The target was a DUF4440 domain-containing protein from Bacteroidota.

Target sequence: MNKRILTSLSLVFAFNSIFAQTNEEKYAKDVKSIDAIINAYYDVVSGSSSEPWEFERDKYIHSENAVITRLDENGKAESRTLEAEYIPIGLSPKENFYEKELKRIVSKYGNIAQVWSAFEIRTDPETESNIRGLNSVQLHFENGRWWIDSWTCEMESEKSSVVTEFLSN

Starting nanobody, numbered sequentially along the chain: EVQLVESGGGLVQAGGSLRLSCAASGSISNFLMVGWYRQAPGKQRVVVASITNYGSTNYSNSVKGRFTISRDNAKNTVYLQMNSLKPEDTAVYYCWLFTNWGVFYWGQGTQVTVSS

A model of the two together, with the target as the first chain:
Amino acid sequence: MNKRILTSLSLVFAFNSIFAQTNEEKYAKDVKSIDAIINAYYDVVSGSSSEPWEFERDKYIHSENAVITRLDENGKAESRTLEAEYIPIGLSPKENFYEKELKRIVSKYGNIAQVWSAFEIRTDPETESNIRGLNSVQLHFENGRWWIDSWTCEMESEKSSVVTEFLSN
Amino acid sequence: EVQLVESGGGLVQAGGSLRLSCAASGSISNFLMVGWYRQAPGKQRVVVASITNYGSTNYSNSVKGRFTISRDNAKNTVYLQMNSLKPEDTAVYYCWLFTNWGVFYWGQGTQVTVSS
């Protein structure tokens, strides 16, 4: 029934507009500055297995076509959209997962910025973490707010001392 | 999709030893950490030991000094050497894997029973 489908889509669009206003009020502080938006990311990705994913908040801080690129330990890259990253996560069992930032360096010129952000991962808040990585983050300012456009990430491993190098400088 | 197969469980007397193995198959491209958790009857599962792609290990306090986790990168296999076993170590032991993209995989489990 094609007419019913079009009516349902119109109702969904109106409903989305109401939610967009609510999300704008909820997350406005997250996007007011470069520091705020990076802090919001680490808060969004962290949580206990009993907490729901904060997908709406994570989506809000990213631009529509944001790209996440991760290098494996052999230097091979794979890229995904934000939604494509969430599909396998949502299909797997949820576990305790916490990212803690270790160091940030911000370079801003006009309405564009790049952030280096080193982090560690912990799956149990009571144990030590030896899983660390480095993000290169691209951002822009538009329509009165900051947007995350991309992440490129390399994990520390036996073959990469990227975090140790970054923390030493 | 990654599949994890545990082996090496069984019945053992207190004070004895067992070695568990976890073999990963399928498309493993970027795992960051592998480990073991256990679940005793009527209890929630608890993390036992883990080892990262950097070779760093972590142990729960209840097994520290008695259990040793190791990995063989060429075989995509993780081992748990369990020494000085106690009746409270009785559980189903599950291997788990954590990937570069934030995905967890769990195995089917292997029973370890420690009799007094």

All structures and binding effects here came from computer models, and none was checked by experiment.

## Mutant 1

Tyr54→Ser + Val103→Met was predicted to bind more weakly than the starting nanobody, which remained the baseline. The binder's Tyr54, in CDR2, had lain against the target's Glu156, Ser157 and Glu158, while Val103 in CDR3 had rested on target Pro88. Serine may have been too short to cover that surface, but the mutant could not be placed reliably, so its contacts were unknown.

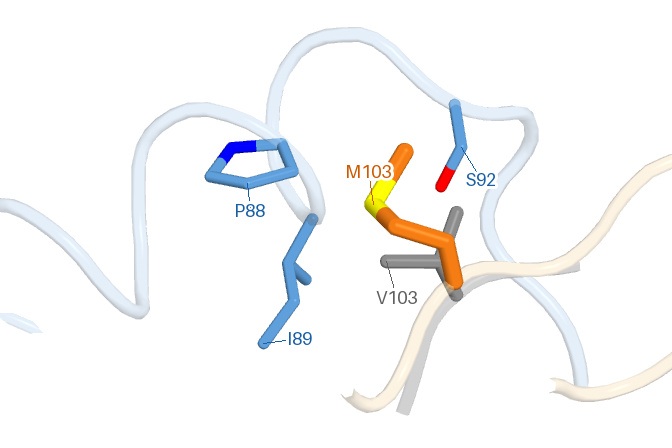
Val103→Met overlaid on the baseline pose near target Pro88, Ile89 and Ser92, with the old side chain gray, the new one orange and target residues blue. Here and below, any dashes link polar atoms that lie close in one sampled model; the text counts only contacts that most of the models share.

## Mutant 2

Tyr54→Leu + Trp101→Arg was expected to reduce affinity. In CDR3, Trp101 had spread across the target's Ile68, Arg70, Glu78, Ser79, Arg80 and Glu85, hydrogen-bonding to Glu78. No dependable pose emerged for the mutant. Arginine could in principle pair with the glutamates, but it lacks tryptophan's broad ring and might be repelled by the target's arginines. Losing the ring at binder position 54 may also have mattered.

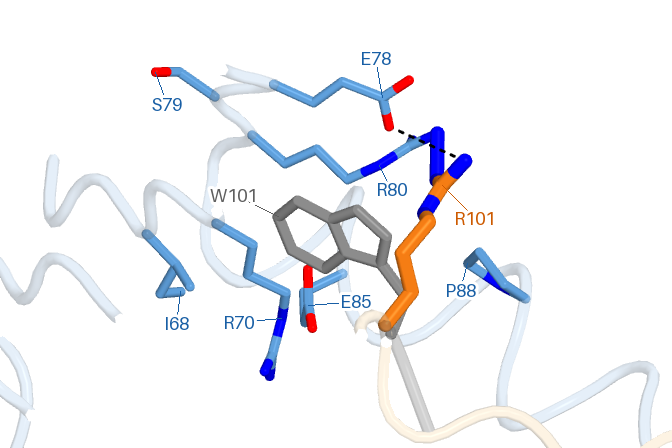
Trp101→Arg among target Ile68, Arg70, Glu78, Arg80 and Glu85.

## Mutant 3

Asn30→Lys + Ser56→Gln was predicted to destabilize the complex. CDR1 position 30 only grazed target Asp72 with either side chain, so lysine gained no salt bridge. In CDR2, Gln56 still touched target Asn130 but lacked serine's hydrogen bond to it, perhaps because the longer side chain overshot. The binder's Asn100 also lost its contacts with target Arg70 and Leu71.

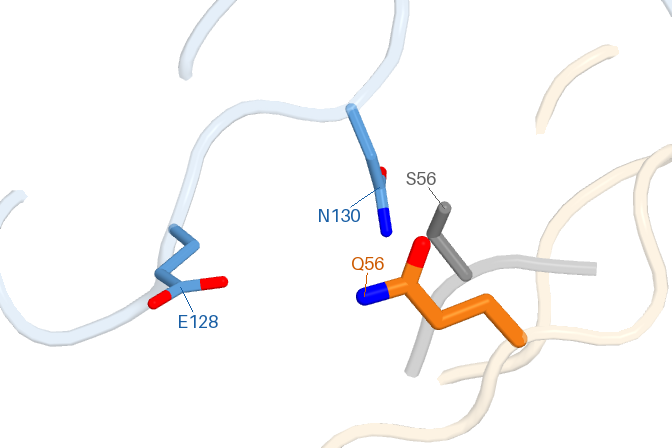
Ser56→Gln beside target Glu128 and Asn130.

## Mutant 4

With Thr52→Val + Phe98→Asp, predicted binding was much weaker, and the binding mode became uncertain. Thr52 in CDR2 had touched target Ile131, and Phe98 in CDR3 had sat against target Phe97 and Ile121. Valine is close to threonine in shape, so the likelier culprit was aspartate, whose charge is costly to bury against hydrocarbon.

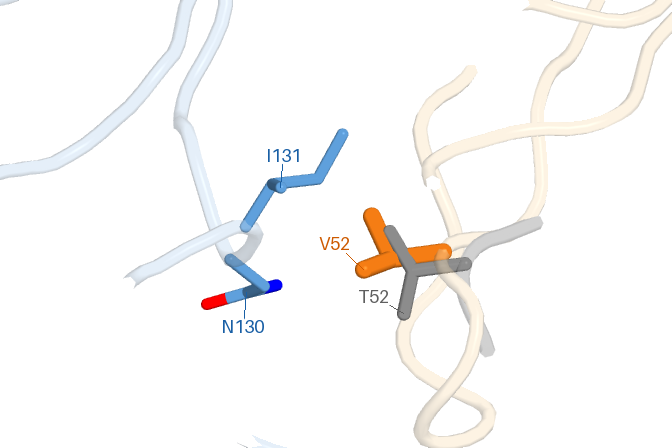
Thr52→Val overlaid on the baseline pose near target Asn130 and Ile131.

## Mutant 5

Leu32→Phe + Asn100→Glu was expected to reduce affinity sharply. Leu32 in CDR1 had made hydrophobic contact with target Ile131 and Met155. Asn100 in CDR3 had leaned on target Arg70 and hydrogen-bonded to the Leu71 backbone. The mutant had no trustworthy pose, but phenylalanine may have crowded its site, and glutamate cannot donate a hydrogen bond as asparagine can.

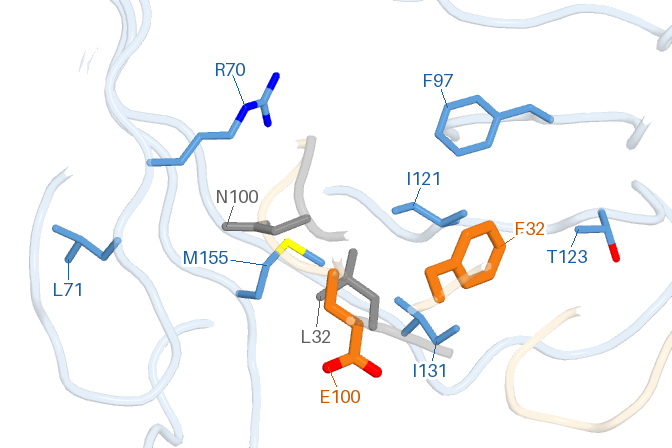
Leu32→Phe + Asn100→Glu with target Arg70, Leu71, Ile131 and Met155.

## Mutant 6

The pair Asn30→Lys + Asn58→Tyr was predicted to destabilize the complex severely, leaving no convincing pose. The binder's Asn30 had been marginal, whereas Asn58 in CDR2 had touched target Thr127 and hydrogen-bonded to the Glu128 backbone. A bulky ring may not have fitted against that target loop, although Lys30 could have contributed.

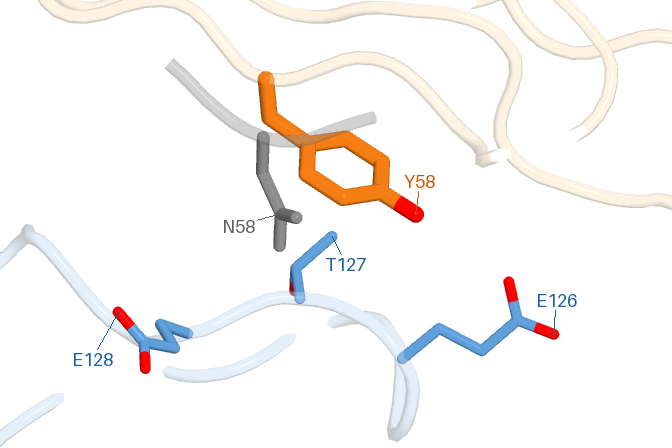
Asn58→Tyr next to target Glu126, Thr127 and Glu128.

## Mutant 7

Tyr54→Ile + Phe98→Arg was predicted to bind more weakly. Ile54 reached only Ser157 of the target stretch that tyrosine had covered. Arg98 kept target Phe97 but lost Ile121, and brought a charge to a nonpolar patch. The binder's Asn100 and Phe104 also slipped off target Arg70 and Thr123, respectively, suggesting a generally looser fit.

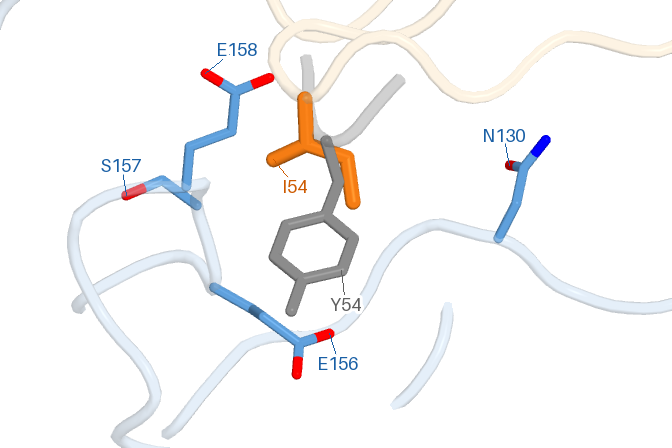
Tyr54→Ile near target Glu156, Ser157 and Glu158.

## Mutant 8

A large drop in affinity was expected for Tyr54→Glu + Phe104→Tyr. The model settled on no clear pose, but Glu54 would have faced the target's Glu156 and Glu158, making repulsion plausible. Phe104 in CDR3 had lain against target Glu95 and Thr123, where an added hydroxyl might have lacked room or a partner.

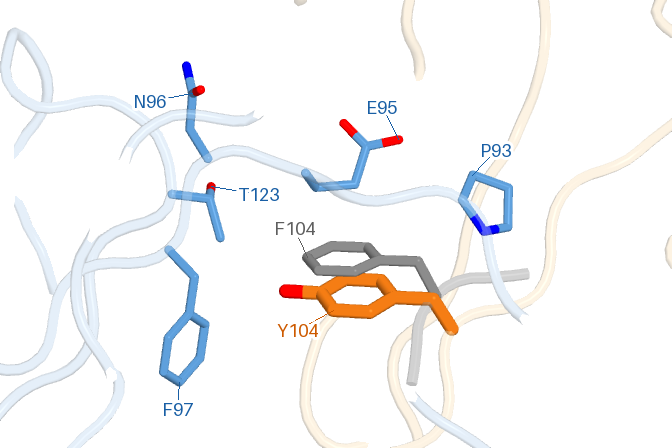
Phe104→Tyr overlaid on the baseline pose near target Glu95, Phe97 and Thr123.

## Mutant 9

Leu32→Ile + Phe104→Leu was predicted to bind far more weakly, with no reliable placement on the target. Both mutations preserved hydrophobicity, so shape may have been the issue. Isoleucine branches closer to the backbone, which could have spoiled the fit to target Ile131 and Met155, and leucine offered no flat face to target Glu95 and Thr123.

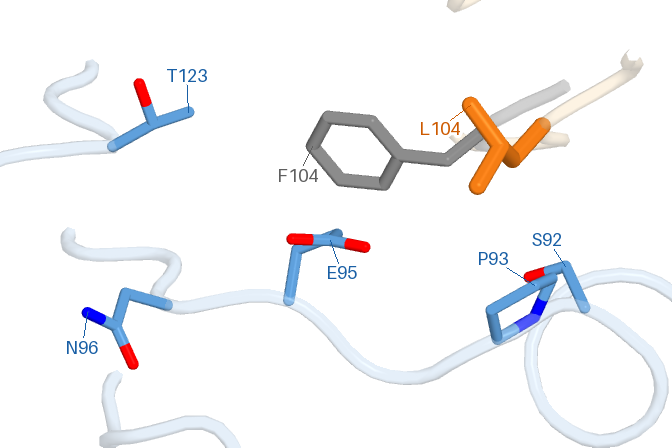
Phe104→Leu near target Pro93, Glu95 and Thr123.

## Mutant 10

Met33→Phe + Tyr54→Phe was predicted to stabilize the complex and became the baseline. In CDR1, Phe33 kept methionine's contacts with target Thr123 and Ile131 and added Ile121 and Asn130. Phe54 still covered target Glu156 through Glu158 and now reached Ile131 too. Both rings thus met the same isoleucine, probably burying it more fully.

The binder also gained hydrogen bonds from Ser50 to target Asn130 and from the Asn100 backbone to target Arg70. Some packing was lost, including that of binder Phe98 on target Ile121.

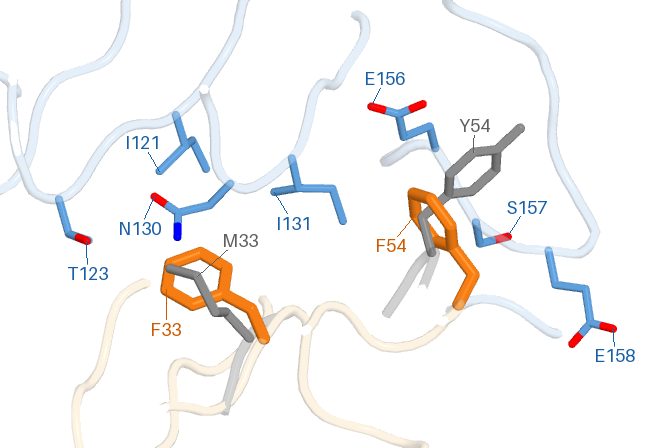
Tyr54→Phe + Met33→Phe around target Ile121, Thr123, Ile131 and Glu156 through Glu158.

## Mutant 11

Ser50→Trp + Asn58→Arg was expected to reduce affinity greatly from this new baseline. These CDR2 positions had held the same target loop, with Ser50 hydrogen-bonded to Asn130 and Asn58 now to the Ser129 backbone. The much larger replacements may have pushed the loop away, though the pose was too uncertain to tell.

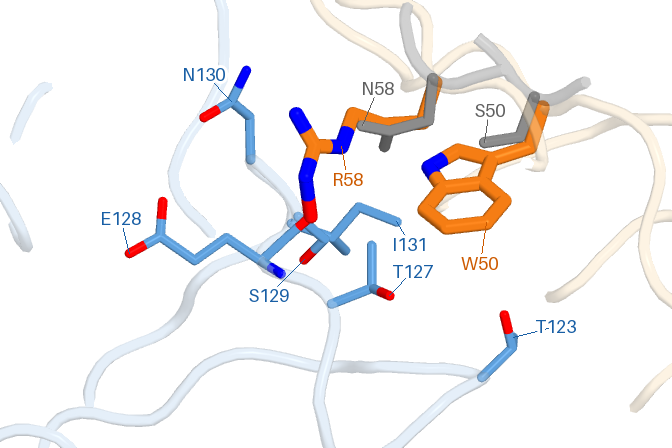
Asn58→Arg + Ser50→Trp along target Thr127 through Ile131.

## Mutant 12

For Asn100→Arg + Phe104→Leu, the prediction was a strongly destabilized complex without a well-defined pose. The binder's Asn100 had engaged target Arg70 and the Leu71 backbone, so arginine risked placing like charges together. Leu104 also removed a ring that by then touched target Phe97 as well as Glu95 and Thr123.

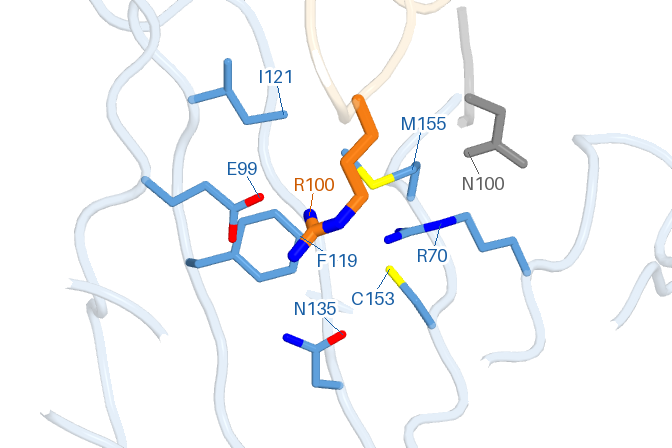
Asn100→Arg overlaid on the baseline pose near target Arg70, Glu99 and Met155.

## Mutant 13

Asn58→Gly + Phe98→Leu was predicted to bind more tightly, and both mutations were carried forward. Leu98 preserved the hydrophobic contact with target Phe97. Gly58 gave up asparagine's hydrogen bond and only brushed target Thr127 through Ser129.

Removing that side chain may have let the loop settle closer, since binder Phe33 gained target Arg122 and Ser129, and framework Val47 gained target Thr127. This apparently outweighed the loss of contacts between binder Ser50 and target Asn130, and between binder Asn100 and target Arg70.

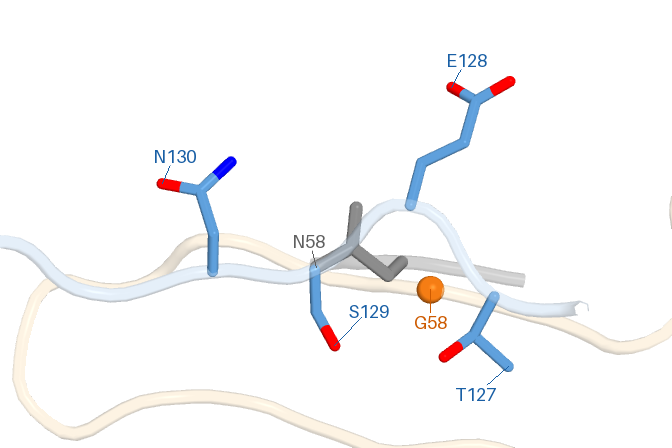
Asn58→Gly facing target Thr127 through Asn130.

## Mutant 14

Phe54→Tyr + Gly58→Val was expected to reduce affinity. Tyr54 kept target Ser157 and Glu158 but lost Ile131 and Glu156. Val58 made new contact with target Thr127 and Asn130, and binder Ser56 gained hydrogen bonds to Asn130. However, binder Phe33 lost target Ile121, Arg122 and Ser129, consistent with valine propping the loop away from the ring.

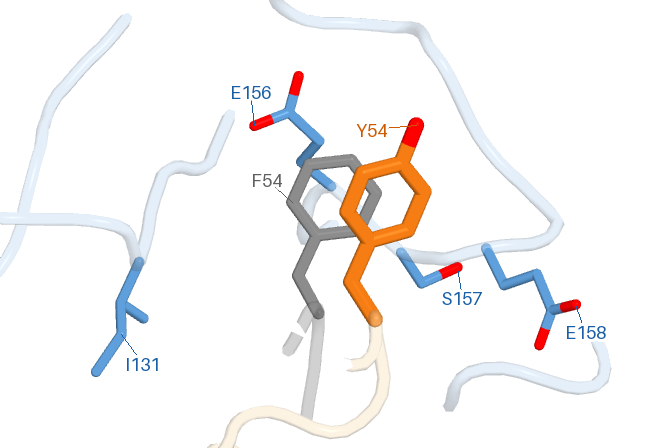
Phe54→Tyr near target Ile131 and Glu156 through Glu158.

## Mutant 15

Phe33→Met + Thr52→His was predicted to destabilize the complex markedly. Met33 retained only target Thr123 and Ile131 from the ring's broad footprint, and His52 kept Ile131 but lost Asn130. Binder Val47, Ser50 and Asn53 also lost contacts with target Thr127, Ser129 and Glu73, respectively, so the disturbance seemed to spread beyond the mutated sites.

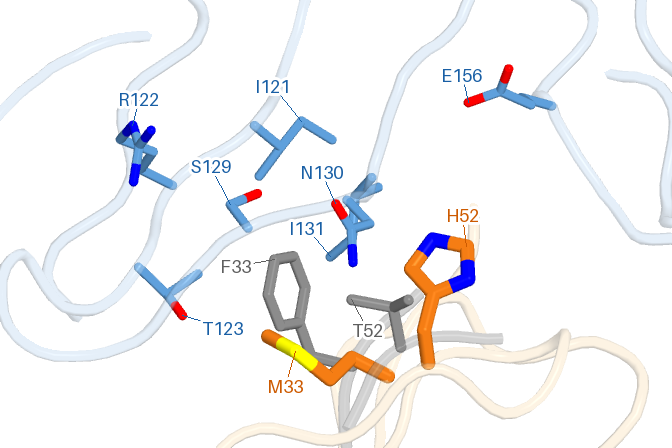
Phe33→Met + Thr52→His with target Ile121, Thr123, Asn130 and Ile131.

## Mutant 16

Ser29→Tyr + Gly102→Lys was expected to enhance affinity and became the baseline. In CDR3, Gly102 had hardly reached target Ile89. Lysine laid its hydrocarbon stem against target Ile89 and Phe97, hydrogen-bonded to Tyr41 and formed a salt bridge with Glu99, apparently offsetting the nearby positive charge of Arg70.

In CDR1, Tyr29 lost serine's hydrogen bond to target Glu73 and made only glancing contact, so lysine was the likelier source of the gain. Binder Asn30, Ser56 and Asn100 also picked up contacts with target Asp72, Asn130 and Arg70, respectively, while binder Phe54 lost target Glu158.

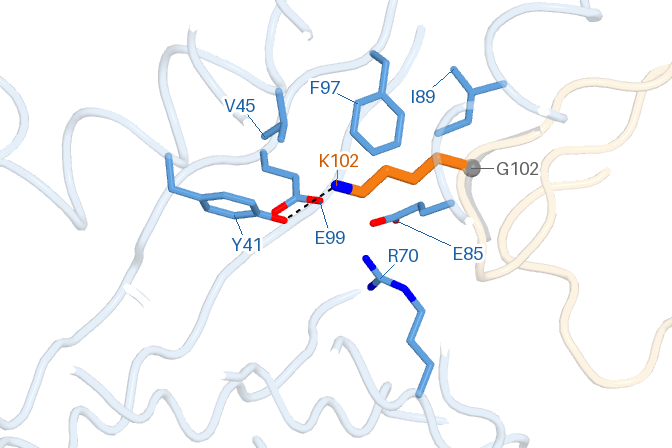
Gly102→Lys among target Tyr41, Arg70, Ile89, Phe97 and Glu99.

## Mutant 17

Phe33→Glu + Tyr59→Asn was predicted to bind much more weakly. Glu33 hydrogen-bonded to target Thr123 and still touched Ile131, but lost the rest of the ring's contacts and put a charge beside hydrophobic surface. In CDR2, Tyr59 had skimmed target Glu126 and Thr127, whereas Asn59 made no lasting contact. Framework Tyr37 and Val47 lost their links to target Asp124 and to Glu126 and Thr127, respectively, and packing gains elsewhere evidently did not compensate.

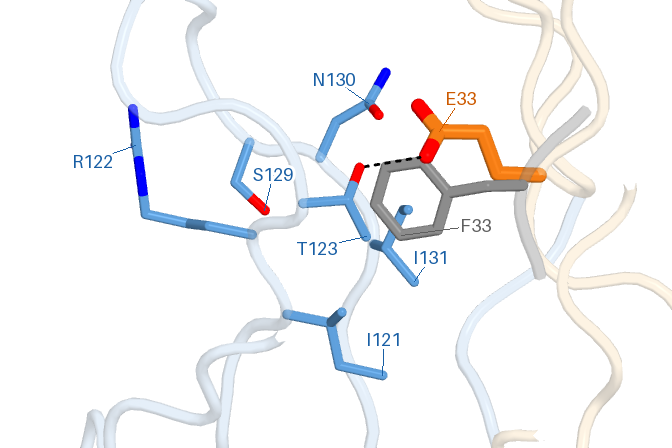
Phe33→Glu beside target Ile121, Thr123 and Ile131.

## Mutant 18

Gly58→Asn + Tyr59→Asn was expected to reduce affinity substantially. Asn58 restored a hydrogen bond to the target's Glu128 backbone, and binder Phe54 regained target Glu158. Yet binder Phe33 lost target Ile121, Arg122 and Ser129, just as it had with Val58, again suggesting that a side chain here obstructed closer packing. Asn59 had no stable target contact and may have shared the blame.

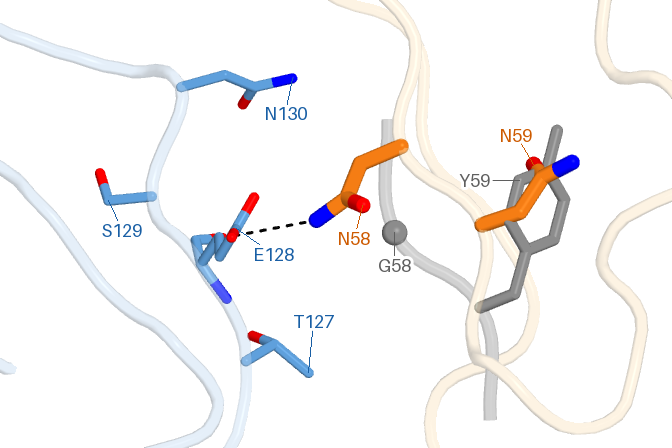
Gly58→Asn + Tyr59→Asn along target Thr127 through Asn130.

## What the predictions favored

The best design was mutant 16, predicted to bind far more tightly than the starting nanobody, with a confidently modeled interface. It carried Ser29→Tyr + Met33→Phe + Tyr54→Phe + Asn58→Gly + Phe98→Leu + Gly102→Lys.

Final sequence: EVQLVESGGGLVQAGGSLRLSCAASGSIYNFLFVGWYRQAPGKQRVVVASITNFGSTGYSNSVKGRFTISRDNAKNTVYLQMNSLKPEDTAVYYCWLLTNWKVFYWGQGTQVTVSS

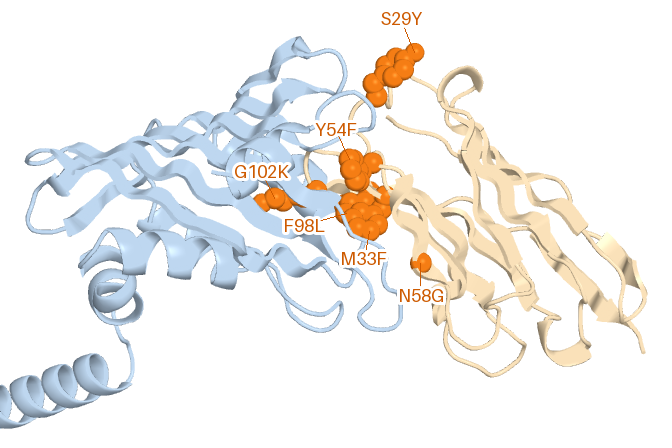
The final complex, with the target pale blue, the binder pale orange and side chains that differ from the start as orange spheres.

Mutations always came in pairs, so individual preferences remained inferences. Around target Ile131, the predictions favored hydrophobic coverage from the binder's Leu32, Phe33 and Phe54. Along the neighboring target loop, they favored small polar residues at binder positions 50, 52 and 56, and glycine at 58, leaving room for Phe33 and framework Tyr37 and Val47 to pack.

In CDR3, the preferred set was nonpolar Leu98 and aromatic Phe104 against target Phe97, neutral Asn100 at the target's Leu71 backbone, broad Trp101 over target Ile68 and Arg80, and Lys102 reaching target Glu99. Framework Arg45 and Trp106 held target Glu95.

The predictions argued against charges at binder positions 33, 54, 98 and 100, bulk at 50, 52, 56 and 58, and replacing Trp101, Phe104 or Tyr59. A new hydrogen bond was generally a poor trade when it came with lost packing around Phe33.